Substitutions in a minibinder against a MaoC family dehydratase

The site on this MaoC family dehydratase from a Rhodospirillaceae bacterium posed a mixed chemical problem. A strand rich in histidine and glutamate lay beside helices and loops bearing aromatic, aliphatic and polar groups, so a binder had to bury apolar surface without stranding hydrogen-bonding groups. All structures and binding effects described here were computational predictions, not measurements.

Target sequence: MPRLDRNLIGTVLEPVVAEVEKGEIRQFANAIGATDPIHTDLAAAQAAGYPNLVAPPTLVFCLAQRNAEPTKGLVKLGFDVAKLLHGEQHFEYFHPVCAGDTITLSTRIEDIYEKKGGLLEFMVQKTDAVNRDGTLCATMTAVVVQRHG

Starting binder, 65 residues: MVDFKVEIKRKRKGGKSYPVVKLTIEARRPLSADTLQQLKLQVASNKEVNDAVDALLATSPKPED

Predicted starting complex, target first:
């Protein structure tokens, strides 16, 4: 089974641009049973100091996966995604995302390394969610694994 | 199988202290569109995670937008 191509470290995948809409936030919040009214009630969100409905933090992860990304980008780079396991997923949230925001989600191959004498190969993908003003709202890290053996 | 852990950290930026919520999710499934959708739904529907993140953001000094 071929090794992950370490020459792809630093490659940036095609970005996803998402316009975050009030109806989408409300629908998402209702679907997950969110109880904080800042996600569904405009007056409550504004009373709490936000300009509009606040996206539940996990909505940002869903935005990054529009249009079959990042899987589609990995296939274009020649990875056999059927042989990769999703080992870990990390999120860091720095700034709320609200209705009316435009978010650009950019994923890069951060690292490729091995352990267990090359029996396990790891690829680290890092996605930054940045709003129109250049504010980093969230960072999402995926660690995927290929097993040789 | 997806397990969650939540880590709460403080970071400084421009002389201000921010709470940063780090959520770690471990998945042991093939990387595919279907598996990513299942992970998305499991993460998205985790009420404790969403409530914890919201509570931390609500009780912190808000950054200047």

Each candidate was compared with the parent, the best design up to that point. Substitutions always refer to the binder, and the target's residues are identified as such.

(1) In K40I/K47T, the original K40 of the binder's first helix lay against target F61 and C62, while K47 in the second helix grazed target G33 and T35. Introducing the pair left predicted affinity about the same. The candidate could not be placed on the target with confidence, so its contacts offered no explanation. The starting design remained the parent.

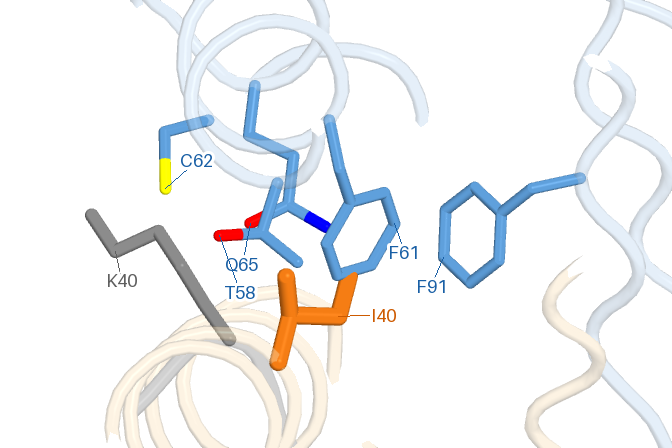
K40I near target F61, C62 and Q65, with the variant laid onto the earlier pose; close-ups show the old side chain gray, the new one orange and target residues blue. Only one of the repeated predictions is pictured each time, with dashes for its possible hydrogen bonds; the text counts only contacts that most of the models share.

(2) L36N/V43I altered the first helix, where L36 skimmed target Q65, T71 and H86, and V43 rested on target T58 and F91. Modeling suggested a large gain in affinity. N36 hydrogen-bonded to the backbone of target L84 and H86, and I43 reached target F61, Q89 and F91. A polar anchor and fuller apolar packing plausibly both helped, although their shares were not separated. This candidate became the parent.

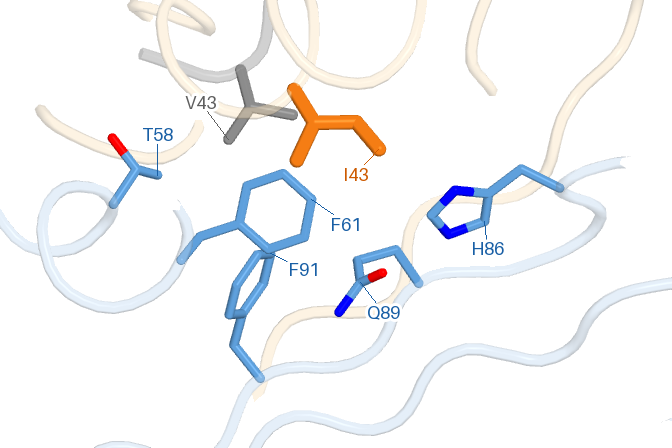
V43I among target T58, F61, H86, Q89 and F91.

(3) L31I/N50A replaced a loop leucine lying on target L85 and an asparagine that hydrogen-bonded to both backbone and side chain of target T58 and contacted target I32 and P57. Predicted binding moved sharply downward. I31 only brushed target A82 and L85, and A50 only target I32. Alanine cannot make the amide's hydrogen bonds, and isoleucine's earlier branching may have suited the loop poorly.

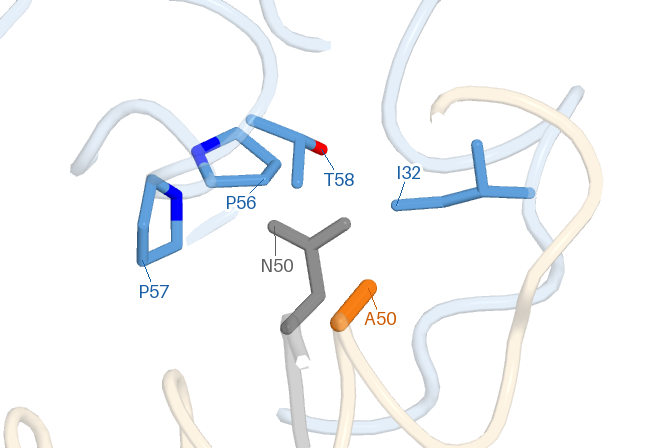
N50A beside target I32, P56, P57 and T58.

(4) P19M/L31V changed the same leucine on target L85, together with a second-strand proline that sat against target Y93 and formed a backbone hydrogen bond with it. The predicted verdict was severe impairment. No reliable pose emerged, leaving the cause uncertain, though loss of proline's rigidity or leucine's reach could have contributed.

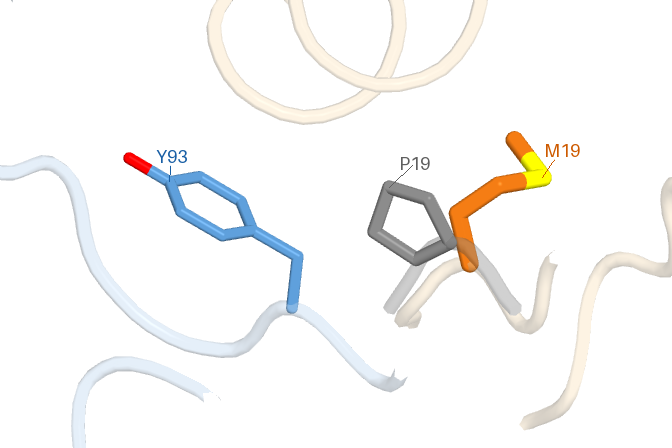
P19M next to target Y93.

(5) In S45L/P63Y, S45 had contacted target I32, and P63, near the binder's end, had grazed target H95. The variant was predicted to lower affinity. The binder shifted, setting L45 on target F61 and Y63 on target P96, while K40 left target F61 and I43 left target Q89. The bulkier residues apparently found new contacts at the expense of existing ones.

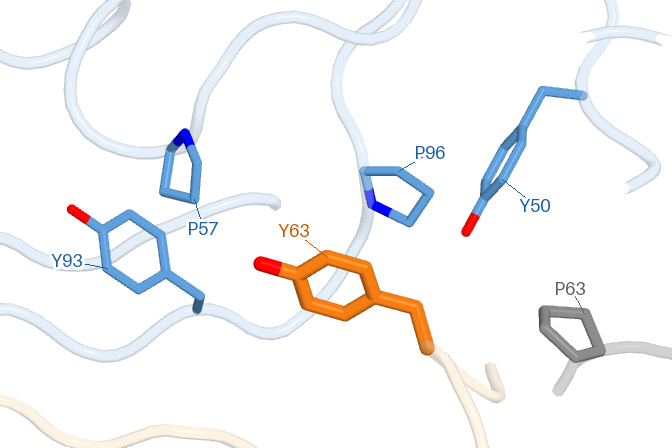
P63Y near target Y50, P57, Y93 and P96, with the old binder laid onto the new pose.

(6) D54N/A55K involved an aspartate that hydrogen-bonded to target H39 and touched target P57 but lay near the like-charged target D36; A55 had no stable contact. The variant showed reduced predicted binding. N54 kept both contacts without the repulsion, and K55 engaged nothing, so the contacts did not explain the decline. A charged partner might suit the histidine better.

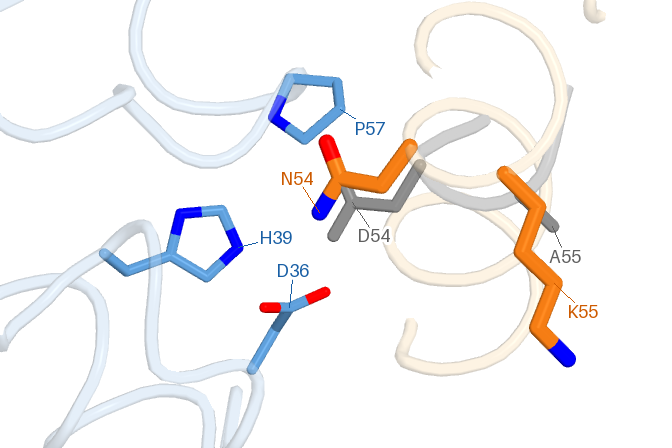
D54N and A55K, with target D36, H39 and P57.

(7) I43V/D51F shortened the isoleucine lying on target F61, Q89 and F91, and replaced an aspartate at the fringe of target T35. Introducing these substitutions lowered predicted affinity. V43 touched target T58 and F91 but missed F61 and Q89, and F51 found no lasting partner. Valine probably underfilled the space, although phenylalanine may have carried its own cost.

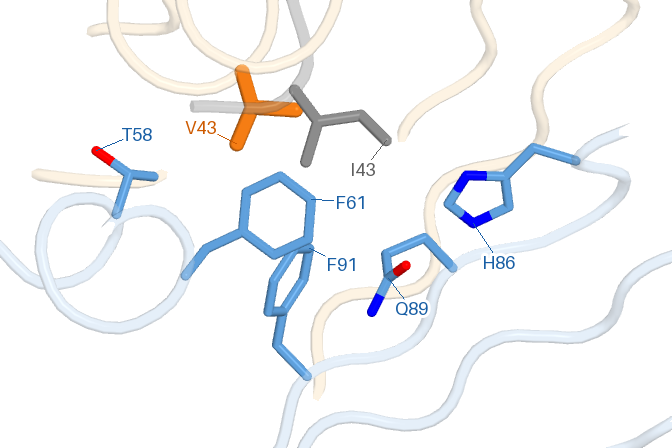
I43V among target T58, F61, H86, Q89 and F91.

(8) I43R/V49I again removed the isoleucine from target F61, Q89 and F91, and enlarged a valine that only skimmed target T58. Modeling suggested that the binder lost affinity. In a shifted pose, I49 lay on target T58, while R43 turned to target A31 and I32, hydrogen-bonding to the former's backbone. A long, charged side chain seemed ill suited to the aromatic patch.

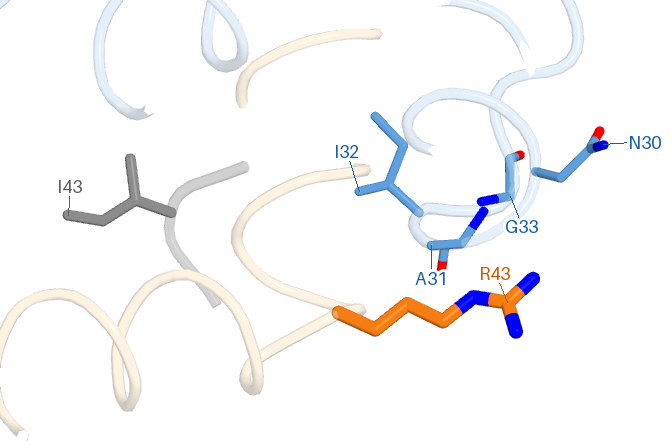
I43R beside target N30, A31, I32 and G33, with the old binder laid onto the new pose.

(9) In I25S/V49Q, I25 had covered target H86 and G87 and paired with the G87 backbone, whereas V49 had marginal contact with target T58. Predicted binding moved little in either direction. S25 kept only the backbone bond, while Q49 lay against target T58 and F91 and hydrogen-bonded to target Y93. Gains and losses may have canceled, and the parent was retained.

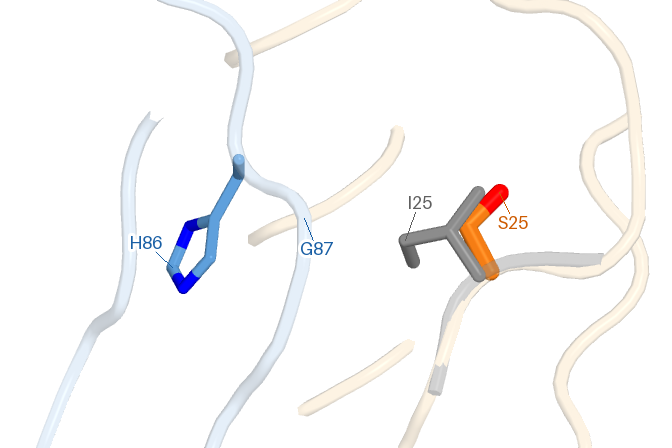
I25S beside target H86 and G87.

(10) N36Q/V53Y lengthened the amide bonded to the backbone of target L84 and H86, and enlarged a valine resting on target P57 and Y93. The prediction was impaired binding. Q36 held only target L84. Y53 kept valine's partners, but binder P19 lost its backbone bond to target Y93. The longer amide probably fitted less well, and tyrosine may have crowded the strand pairing.

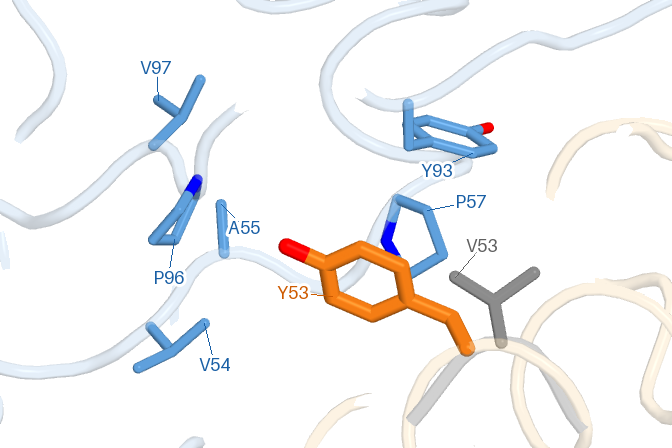
V53Y among target V54, A55, P57, Y93, P96 and V97.

(11) N36P/P63M removed the same asparagine from target L84 and H86, along with the proline grazing target H95. This variant was classed as affinity-lowering in the model. Neither new residue held a stable contact. Proline cannot donate hydrogen bonds and can distort a helix, making position 36 the likelier cause.

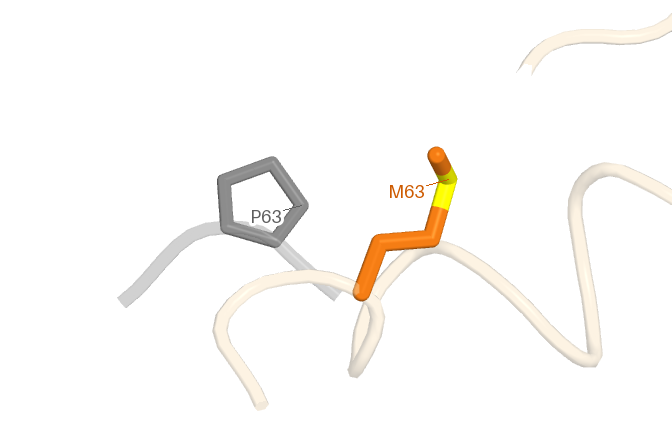
P63M, with the old binder laid onto the new pose and no target residue close enough to be drawn.

(12) In L23M/K40Y, L23 had paired with the backbone of target Q89 and leaned on target Q89 and F91, and K40 had lain on target F61. The variant showed essentially unchanged predicted binding. M23 kept the backbone bond but lost target F91, while Y40 added target H86. Preserved strand pairing may explain the tolerance. Neither substitution was kept.

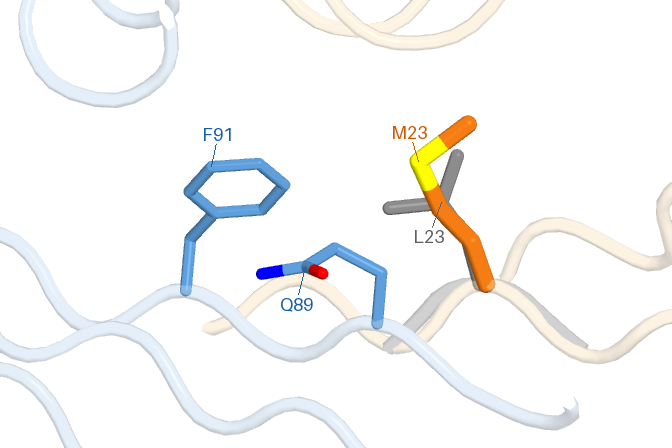
L23M beside target Q89 and F91.

(13) Y18M/I43V replaced a tyrosine lying over target E92 and F94 and the isoleucine contacting target F61, Q89 and F91. Introducing both greatly lowered predicted affinity, and no dependable pose was found. Because I43V had cost less in candidate 7, losing the aromatic ring may have added to the damage, although that candidate carried a different second substitution.

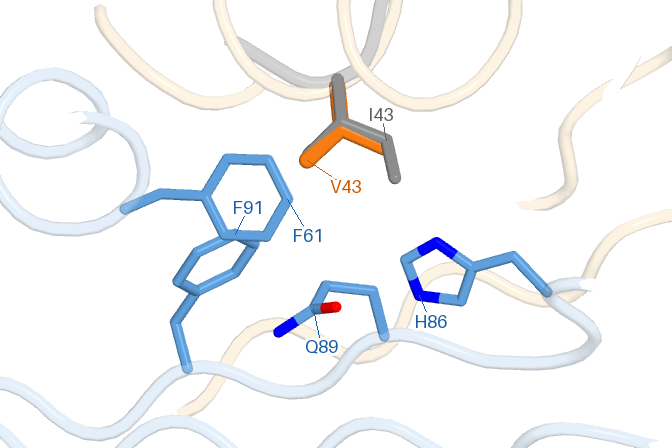
I43V among target F61, H86, Q89 and F91.

(14) P19Y/L39N changed the proline against target Y93 and a first-helix leucine resting on target H86. Modeling suggested a loss of affinity. Y19 preserved the backbone bond without packing against target Y93, and N39 made no persistent contact. Two small apolar contacts had disappeared, and either could account for the result.

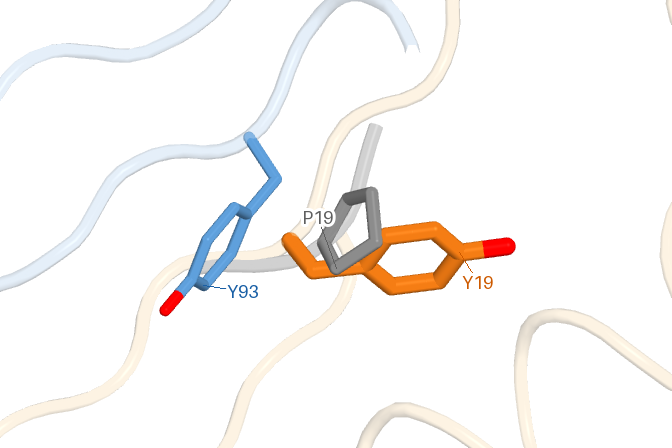
P19Y next to target Y93.

(15) K22D/T24I altered the second strand, where K22 lay against target H90 and T24 just reached target G87 and E88. Predicted binding moved upward. D22 added a hydrogen bond to target H90, and I24 settled against target E88. A carboxylate can accept a hydrogen bond from histidine, and isoleucine suits strands while offering more surface, so either may have helped. This candidate became the parent.

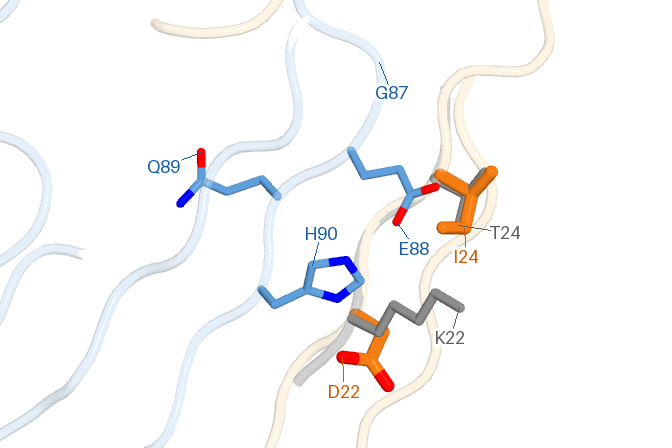
K22D and T24I along target G87, E88, Q89 and H90.

(16) P19F/N50Q replaced the proline on target Y93 and the asparagine that touched target I32 and P57 and hydrogen-bonded to target T58. The predicted verdict was marked impairment, without a trustworthy pose. Every candidate altering either position had fared worse, which suggested a need for proline's shape and asparagine's length, though neither was tested alone.

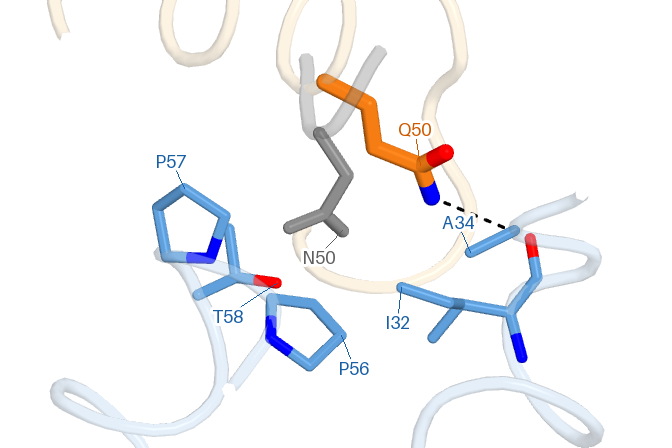
N50Q near target I32, A34, P56, P57 and T58.

(17) V49L/L57M changed two second-helix residues, of which V49 skimmed target T58 and L57 had no regular partner. The variant was predicted to enhance affinity. L49 still only skimmed target T58, and M57 lightly touched target Y93, H95 and P96. Such faint contacts explained little, although leucine's stronger helix preference or methionine's reach might have contributed. This candidate became the parent.

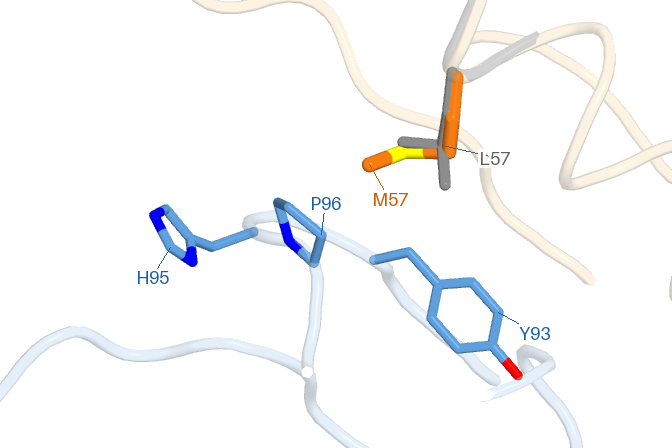
L57M near target Y93, H95 and P96.

(18) In A33P/K40V, A33 had brushed target A82 and L85, and K40 had by this stage rested on target Q65. The variant showed about the same predicted binding. P33 made no stable contact, V40 touched target F61 and Q65, and binder N36 gained a hydrogen bond to target Q65. As in candidates 1 and 12, lysine at position 40 appeared dispensable. The parent was retained.

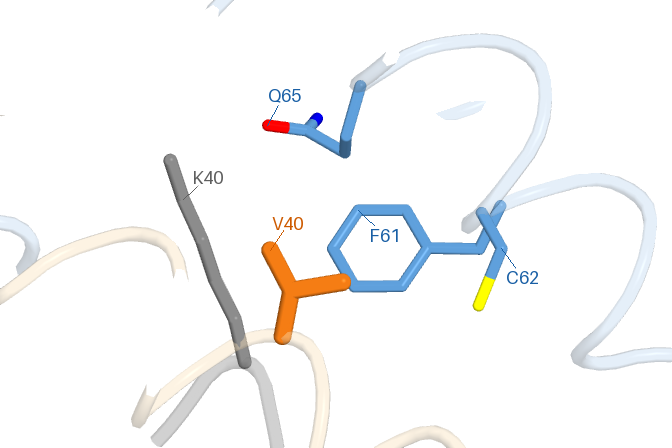
K40V beside target F61, C62 and Q65.

(19) D22K/R28D reverted the aspartate hydrogen-bonded to target H90 and reversed the charge of a loop arginine with no consistent contact. Introducing the pair lowered predicted affinity. K22 touched target H90 without the hydrogen bond, and D28 engaged nothing. Together with candidate 15, this suggested that the bond mattered, though an indirect effect of R28D could not be excluded.

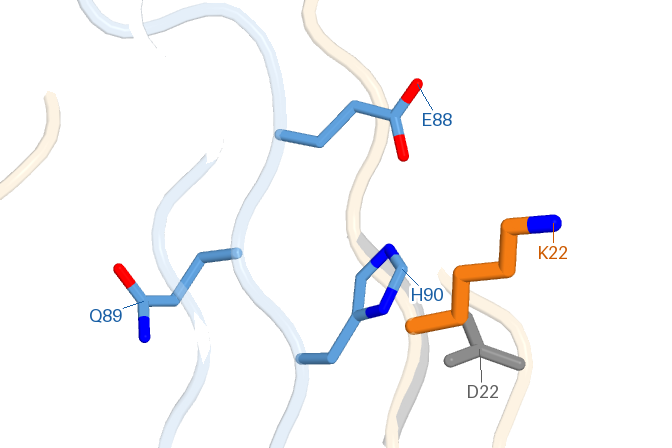
D22K beside target E88, Q89 and H90.

The best design was candidate 17, which carried K22D/T24I/L36N/V43I/V49L/L57M. It had a confidently modeled interface and was predicted to bind far better than the start.

Final binder: MVDFKVEIKRKRKGGKSYPVVDLIIEARRPLSADTNQQLKLQIASNKELNDAVDALMATSPKPED

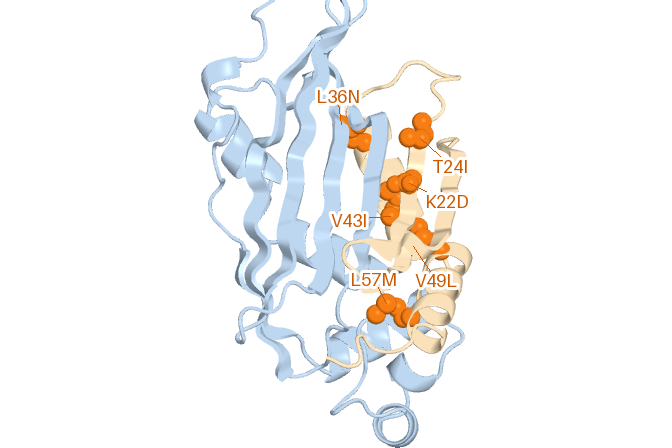
The whole final complex, with the target pale blue, the binder pale orange and side chains that differ from the start as orange spheres.

The predictions favored a binder strand paired with the target's, through backbone bonds from binder positions 19, 21, 23 and 25 to target Y93, F91, Q89 and G87. Along that strand they favored an aromatic residue at 18 over target E92 and F94, proline at 19, a hydrogen-bond acceptor at 22 for target H90, and a branched apolar residue at 24. Elsewhere they favored short amides at 36, for the backbone of target L84 and H86, and at 50, for target T58. Isoleucine at 43 suited target F61 and F91, leucines at 31 and 39 suited target L85 and H86, and aspartate at 54 suited target H39 despite the nearby acid. Position 40 tolerated varied side chains, while the preference for leucine at 49 and methionine at 57 remained largely unexplained.

The predictions disfavored lengthening or removing either amide, shrinking or charging position 43, replacing P19, placing isoleucine or valine at 31, and adding bulk that displaced the binder. Because substitutions always came in pairs, each preference at a single position remained an inference.